# A nanobody against a Clostridiales ECF sigma factor

The surface covered by this nanobody lay on helices near the N-terminus of an ECF-subfamily RNA polymerase sigma-70 factor from a Clostridiales bacterium. It combined a cluster of acidic side chains, a stretch of aliphatic and aromatic ones, and a polar edge carrying both charges. The binder's CDR2 loop faced the acidic cluster, and CDR3 spread across the rest.

Target sequence: MFQAEIRRIEKLLYRIAWSYMGSNADVEDAVQDALIKAWEKRESLRDLKQFRPWMSRILTNQCKDLLRKRKKWNFCPLEEAAAQEANAPEPDAPVLEAVSKLKPELSLLITLHYVDGYSIQDLANTLGIPESTVKTRMRSARKQIGKALLVELEEEAE

Starting nanobody: DVQLVESGGGLVQPGGSLRLSCAASGRTSSIYGMGWFRQAPGKEREFVVAISRRGRTKDAVSLEGRFTISRDNAKNTVYLQINSLRPEDTAVYYCASSESMFLFVLGTPEFFDYWGQGTLVTVSS

Modelled complex:
Amino acid sequence: MFQAEIRRIEKLLYRIAWSYMGSNADVEDAVQDALIKAWEKRESLRDLKQFRPWMSRILTNQCKDLLRKRKKWNFCPLEEAAAQEANAPEPDAPVLEAVSKLKPELSLLITLHYVDGYSIQDLANTLGIPESTVKTRMRSARKQIGKALLVELEEEAE
Amino acid sequence: DVQLVESGGGLVQPGGSLRLSCAASGRTSSIYGMGWFRQAPGKEREFVVAISRRGRTKDAVSLEGRFTISRDNAKNTVYLQINSLRPEDTAVYYCASSESMFLFVLGTPEFFDYWGQGTLVTVSS
Repeated sequence: MFQAEIRRIEKLLYRIAWSYMGSNADVEDAVQDALIKAWEKRESLRDLKQFRPWMSRILTNQCKDLLRKRKKWNFCPLEEAAAQEANAPEPDAPVLEAVSKLKPELSLLITLHYVDGYSIQDLANTLGIPESTVKTRMRSARKQIGKALLVELEEEAE
Repeated sequence: DVQLVESGGGLVQPGGSLRLSCAASGRTSSIYGMGWFRQAPGKEREFVVAISRRGRTKDAVSLEGRFTISRDNAKNTVYLQINSLRPEDTAVYYCASSESMFLFVLGTPEFFDYWGQGTLVTVSS
């Protein structure tokens, strides 16, 4: 049932959209628009086991489309920029700040794995990507986070 | 856990306007969306309009923008402004609320968790 499946994964949908959009207002818009699309296409989904990767892909594509439209118009409303910065995660956590600077795909994997407890296999199945891709992205993300933390520690010591 | 009480229904002439109110009480912090449905005699319950916690609205396209929802967060109340009333707008109007962050935007009754008792709007012919 569509309703029951969506209610089970609302936290996942929030995490996906947050990794791309960075504000609660934009997350709400992206997920709601993606749900409208998913509802219209729901008859095309034959295997309920594929619901999570199917829904995740629809939402990811919606987010990427919204971000692409922002770049294409070469116009960034100051109000949106200010609102997005005001709604940013708490900056007094150096690890969280480093994660927020990662590309969305990497930030999402780190958050789902370390905060929400997803295994590598869970990530692959949920997002519809190969385990080898998950492992490579996780390795890259950890390396970038570690590098960012070392730089920040050196700056504070000065 | 949430109680919804509608008011403001009544008899109006065609072309007139009416404003319905829906006051929410109880666990109002759990409400992510509120909306209005209506049910004419012998018909299924029909989506009219919904509003999110952050103020984003979604209305039924078939109603041609004649129905406007607004909210007063301080009073936990939403309003339905109905303009250019027509006899086919005669129905019982129901307020509904959703604990889902997102599903209420789809505008089907099954995505709303709590319902008011309804208020009758009659548009004279």

All structures and binding outcomes described here came from computational prediction, and none was measured. Each candidate carried one or more swaps and was compared with the parent sequence, meaning the best design up to that point. Residues were numbered sequentially along each chain, without an antibody numbering scheme.

## The CDR2 arginines

The first candidate swapped the binder's Arg54 to Lys, and predicted affinity decreased sharply. Arg54 had rested against the target's Ala25, beside the acidic cluster, whereas the lysine version could not be placed on the target with confidence. Since the positive charge was preserved, the reach or flat shape of the guanidinium group may have mattered, although that modest contact hardly explained so large a loss.

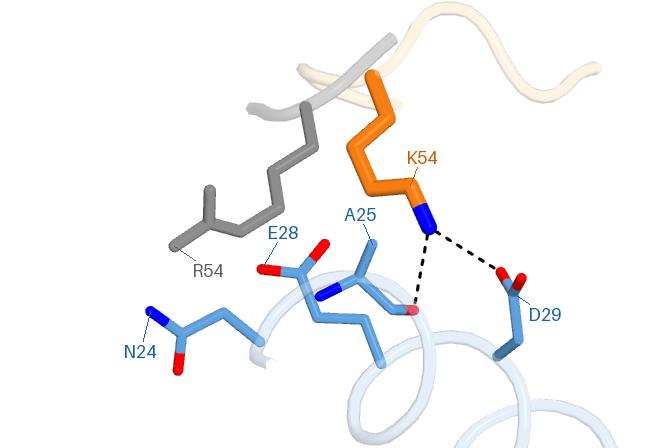
Arg54 to Lys near the target's Ala25, Glu28 and Asp29, with the old side chain in gray, the new one in orange and target residues in blue. Only one of the repeated predictions is pictured each time, with dashes for its possible hydrogen bonds; the text goes by what most predictions agree on, which may be fewer bonds.

Swapping Arg56 to Glu, also in CDR2, was predicted to diminish binding severely. The arginine had formed salt bridges with the target's Asp29 and Asp33 and a hydrogen bond to the Asp29 backbone. No reliable complex emerged with glutamate, which presumably replaced that attraction with repulsion between carboxylates.

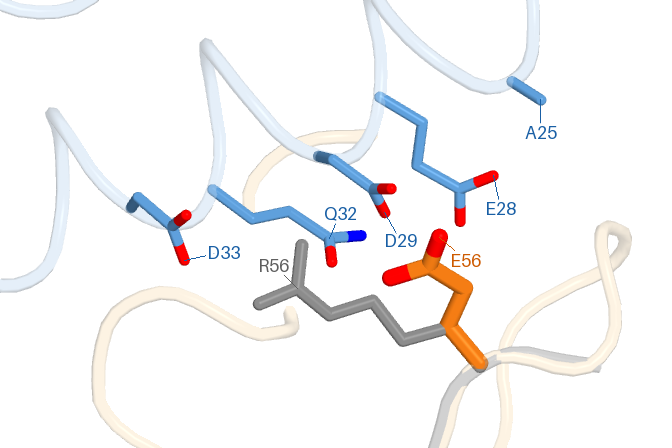
Arg56 to Glu, overlaid on the parent's pose, with the target's Asp29, Gln32 and Asp33.

## CDR3 along the helices, and Ser52 in CDR2

With Leu106 to Tyr in CDR3, the modelled interface deteriorated badly. The leucine had nestled among the target's Phe2, Leu35, Ile36 and Trp39, and its replacement left the binding mode uncertain. A long, rigid ring tipped with a hydroxyl was probably a poor fit for a hydrophobic site that accommodated a compact, branched side chain.

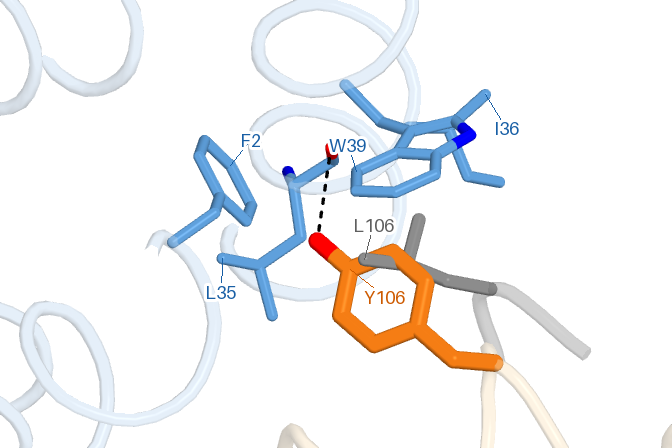
Leu106 to Tyr among the target's Phe2, Leu35, Ile36 and Trp39.

Ser100 to Ala was predicted to be beneficial. The serine had hydrogen-bonded to the target's Glu10, while alanine only grazed Glu10 and Arg7. In exchange, the backbone of the binder's Phe102 and Leu103 gained hydrogen bonds to Glu10, and its Thr108 came to rest on the target's Trp39. Removing the hydroxyl may have freed the glutamate to engage the loop's main chain. This candidate became the parent sequence.

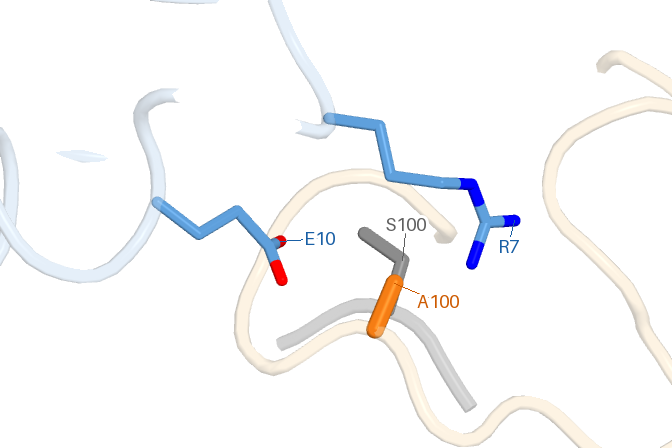
Ser100 to Ala beside the target's Arg7 and Glu10.

The next candidate changed Val105 to Ala, and predicted binding was reduced. Both side chains lay against the target's Gln32, so the visible differences were elsewhere. The binder's Arg56 lost its hydrogen bond to the Asp29 backbone, and its Leu103 traded packing on the target's Glu10 and Leu35 for Gln3. The smaller residue seemed to let the loops settle differently, to their cost in this sequence.

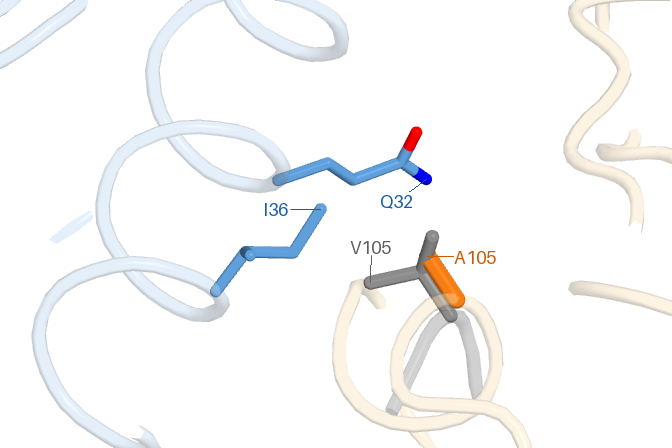
Val105 to Ala near the target's Gln32 and Ile36.

Predicted affinity also decreased when Ser52 was swapped to Asn. This CDR2 serine had made a hydrogen bond to the target's Glu28, but asparagine merely brushed Gln32. The binder's Arg53 picked up a salt bridge to Glu28, and Arg54 a hydrogen bond to the Ala25 backbone. However, Arg56 lost its hold on the Asp29 backbone and its packing on Gln32, and Met101 slipped off the target's Glu10. A short hydroxyl apparently suited this spot better than a longer amide.

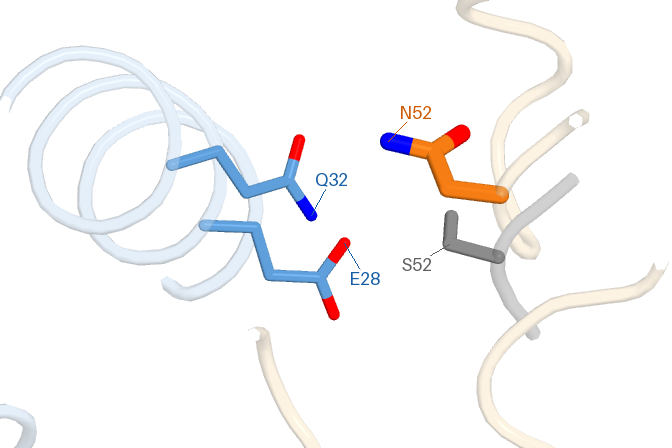
Ser52 to Asn with the target's Glu28 and Gln32.

Back in CDR3, Met101 to Ala was predicted to be strongly deleterious. Methionine had lain against the target's Glu10 and hydrogen-bonded to it through the backbone, and the alanine candidate had no dependable docked structure. Alanine could in principle make the same backbone bond, so the loss pointed to the long side chain, as either a packing surface or a support for the loop.

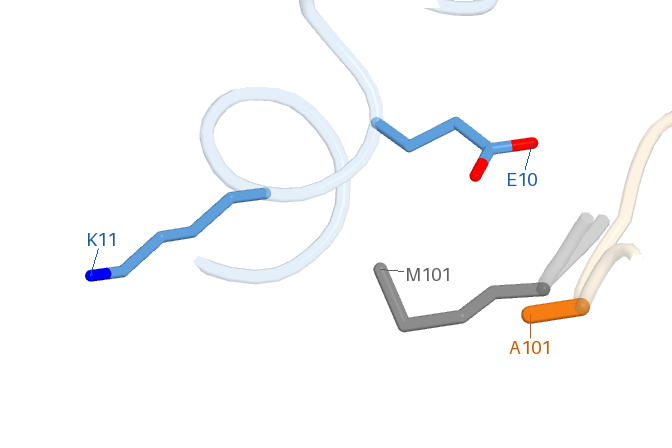
Met101 to Ala next to the target's Glu10 and Lys11.

Thr108 to Gln left predicted binding essentially unchanged. Glutamine leaned on the target's Trp39 as threonine had, while the binder's Leu103 shifted from Glu10 and Leu35 toward Gln3. The position seemed to accept either polar side chain against the indole ring, and the parent sequence was retained.

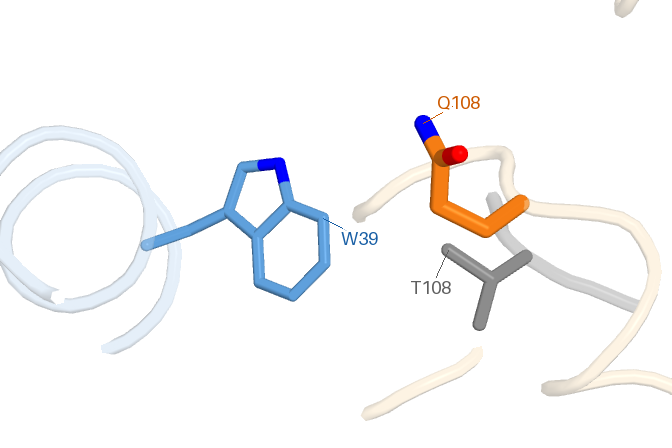
Thr108 to Gln against the target's Trp39.

## Across both loops

One candidate combined Arg56 to Gly, Ala100 to Asn and Leu103 to Phe, and predicted affinity fell steeply. In the parent sequence, Arg56 had engaged the target's Glu28, Asp29, Gln32 and Asp33. Ala100 had sat lightly by Arg7 and Glu10, and Leu103 had packed against Ile6, Arg7, Glu10 and Leu35. No convincing arrangement was found for the new complex. Losing the arginine's network was a plausible cause, but the three swaps could not be separated.

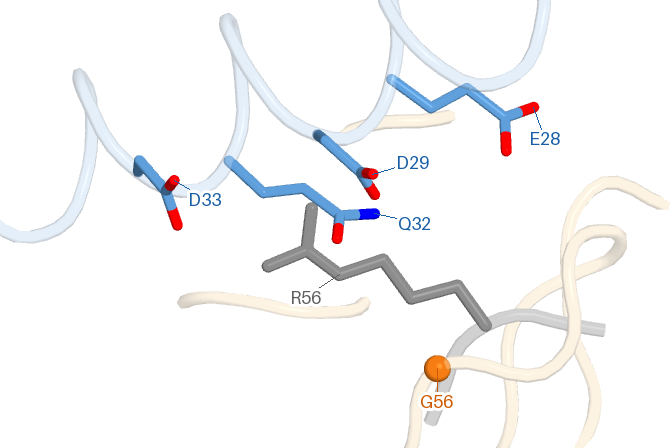
Arg56 to Gly, one of the three swaps, with the target's Glu28, Asp29, Gln32 and Asp33.

The modelled interface deteriorated with Phe111 to Leu, late in CDR3. Leucine kept the packing on the target's Gln3 and added a backbone hydrogen bond to Arg7, while the binder's Leu106 gained contact with the target's Phe2. These contacts did not account for the decline. The aromatic ring may have offered a broader surface or braced the loop.

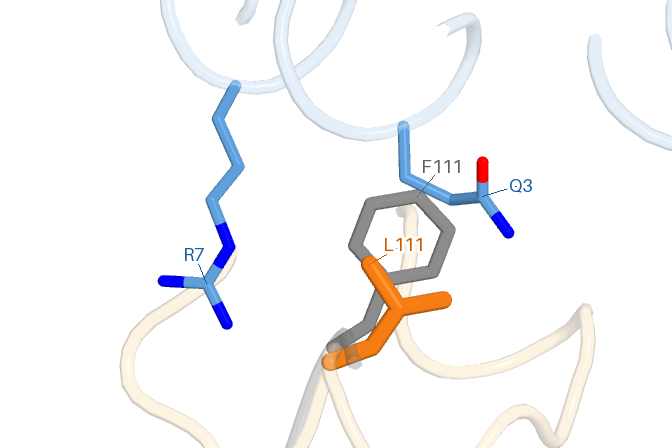
Phe111 to Leu beside the target's Gln3 and Arg7.

Together, Lys58 to Asn, Val105 to Ala and Thr108 to Gln were predicted to boost binding. Lys58 in CDR2 had lain on the target's Ile36, whereas asparagine only skimmed Gln32. Ala105 stayed on Gln32 and Gln108 on Trp39. Elsewhere, the binder's Met101 gained packing on the target's Tyr14, and its Leu103 moved from Glu10 and Leu35 to Phe2 and Gln3.

Individually, the swap at 105 had been unfavorable and the one at 108 neutral. That made Asn58 a tempting explanation, but it was never tested alone, and the swaps may have depended on one another. All three were carried into the new parent sequence.

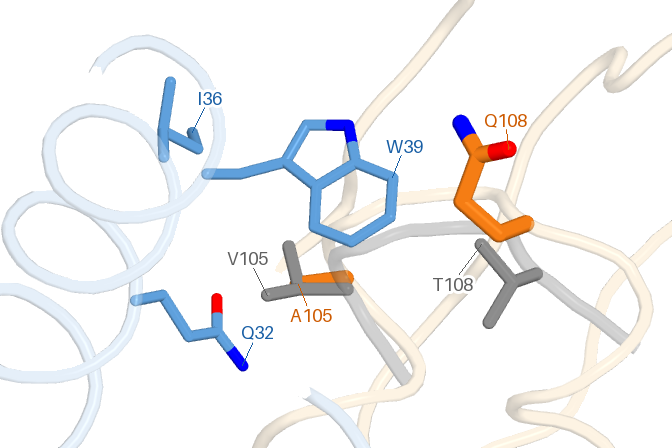
Val105 to Ala and Thr108 to Gln with the target's Gln32, Ile36 and Trp39.

## The Arg7 and Glu10 edge

Predicted affinity increased when Leu103 was swapped to Arg. Leucine had packed on the target's Phe2, Gln3 and Ile6, with a backbone hydrogen bond to Glu10. Arginine kept that bond, lay along Ile6, Arg7 and Glu10, and added a salt bridge to Glu10. Its aliphatic stem and charged tip appeared to suit this mixed surface, despite the nearby positive charge of the target's Arg7.

The binder's Glu110 also gained hydrogen bonds to the target's Gln3 and Arg7, and its Arg54 gained packing on Glu28. On the other side of the balance, Met101 lost its packing on Glu10, and Phe111 gave up contact with Trp39 and a backbone bond to Arg7. This candidate took over as the parent sequence.

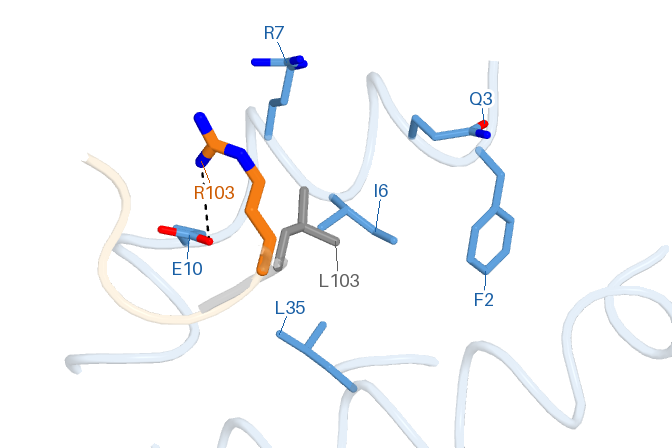
Leu103 to Arg among the target's Phe2, Gln3, Ile6, Arg7 and Glu10.

A candidate carrying Ser52 to Asp, Arg103 to Gly and Glu110 to Gln was predicted to diminish binding drastically. The original residues had supplied, respectively, a hydrogen bond to the target's Glu28, the salt bridge to Glu10, and hydrogen bonds to Gln3 and Arg7. Afterwards the nanobody's position on the target was unresolved. Aspartate may have repelled Glu28, and glycine removed a whole interacting side chain, but no single swap could be blamed.

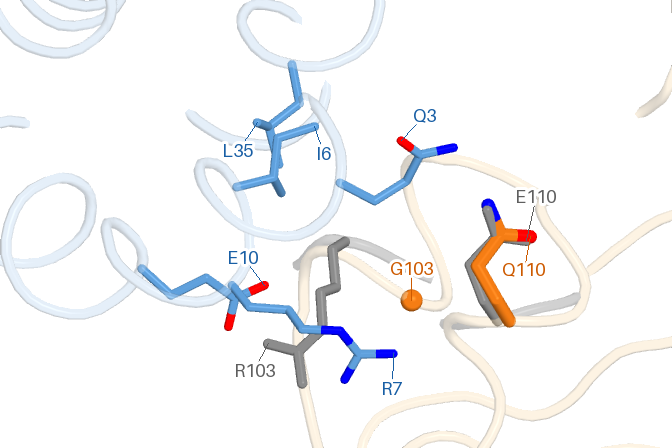
Arg103 to Gly and Glu110 to Gln, overlaid on the parent's pose, with the target's Gln3, Ile6, Arg7 and Glu10.

## The stretch from Gln32 to Trp39

Ala105 to Trp reduced predicted binding. Tryptophan kept alanine's contact with the target's Gln32 and extended to Ile36. Meanwhile, the binder's Arg56 lost its packing on Gln32 and its bond to the Asp29 backbone, and Arg54 lost its packing on Glu28. The bulky ring probably nudged CDR2 aside. Both single swaps at 105 thus cost Arg56 the same hydrogen bond, suggesting that this position influenced how the neighboring loop sat.

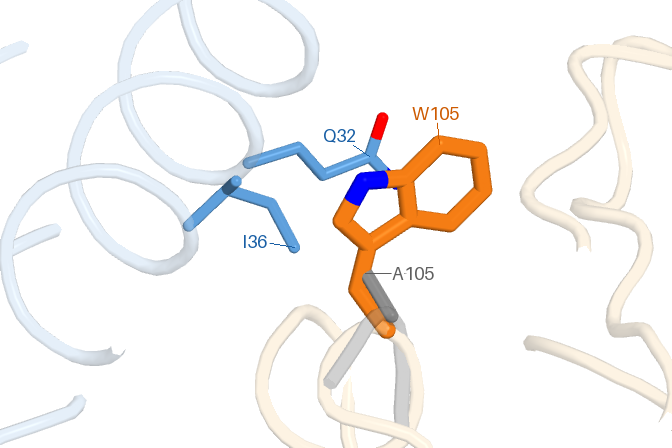
Ala105 to Trp against the target's Gln32 and Ile36.

Combining Ser52 to Asn, Leu106 to Glu and Gln108 to Leu was predicted to be highly deleterious. Ser52 had bonded to the target's Glu28, Leu106 had covered Leu35, Ile36 and Trp39, and Gln108 had touched Trp39. The candidate yielded no trustworthy binding geometry. Asn52 had already been unfavorable alone, and a carboxylate at 106 would likely be costly among hydrophobic residues, though the share of each swap remained unknown.

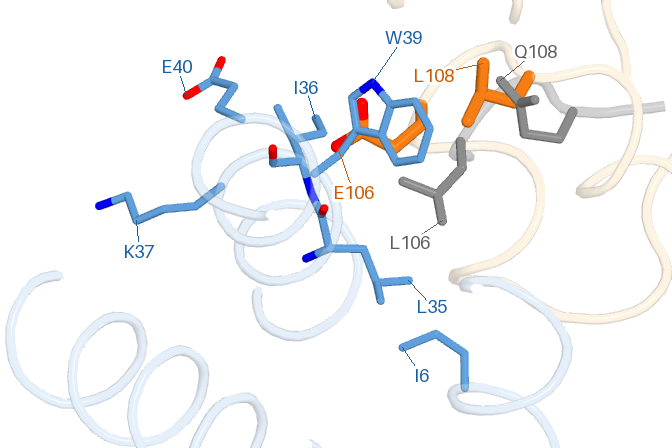
Leu106 to Glu and Gln108 to Leu near the target's Leu35, Ile36 and Trp39.

With Leu106 to Phe, predicted binding was greatly reduced. Leucine's packing on the target's Leu35, Ile36 and Trp39 gave way to a complex that could not be modelled reliably. Phenylalanine lacked tyrosine's hydroxyl yet fared similarly, which suggested that hydrophobicity was insufficient here and that size and shape mattered too.

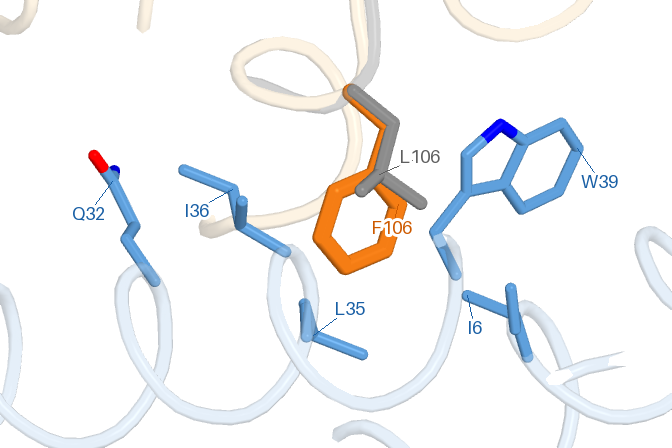
Leu106 to Phe, overlaid on the parent's pose, with the target's Leu35, Ile36 and Trp39.

## What the target asked of a binder

The best design overall was the candidate that introduced Arg103. It carried Lys58 to Asn, Ser100 to Ala, Leu103 to Arg, Val105 to Ala and Thr108 to Gln. Its predicted binding was much improved over the starting nanobody, although confidence in the modelled interface was only moderate.

Final nanobody: DVQLVESGGGLVQPGGSLRLSCAASGRTSSIYGMGWFRQAPGKEREFVVAISRRGRTNDAVSLEGRFTISRDNAKNTVYLQINSLRPEDTAVYYCASSEAMFRFALGQPEFFDYWGQGTLVTVSS

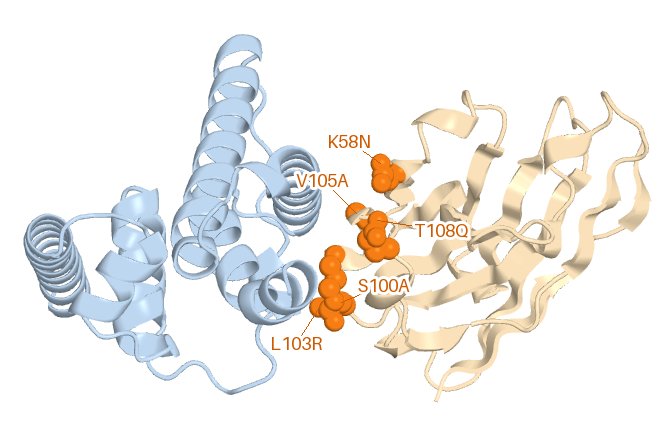
The whole final complex, with the target in pale blue, the binder in pale orange and side chains that differ from the start as orange spheres.

At the target's acidic cluster of Glu28, Asp29 and Asp33, the predictions favored arginines at binder positions 54 and 56, both of which formed salt bridges in the final model. They also favored a small hydrogen-bond donor, serine, at 52.

Around the target's Glu10, they favored alanine over serine at binder position 100, hydrogen bonds from the loop backbone, and a long, positive side chain at 103. Methionine was preferred to alanine at 101, where it finally lay on the target's Tyr14, and phenylalanine to leucine at 111. The binder's Phe102 spanned the target from Glu10 and Tyr14 to Val31 and Gln32 but was never varied, and its Glu110 was never changed alone.

On the target's Leu35, Ile36 and Trp39, the predictions favored a branched aliphatic leucine at binder position 106. Position 108 accepted threonine or glutamine, and 105 did best with valine or alanine, depending on the surrounding sequence. The choices to avoid, by these predictions, were lysine at 54, negative charge at 56, asparagine at 52, and aromatic bulk at 105 or 106.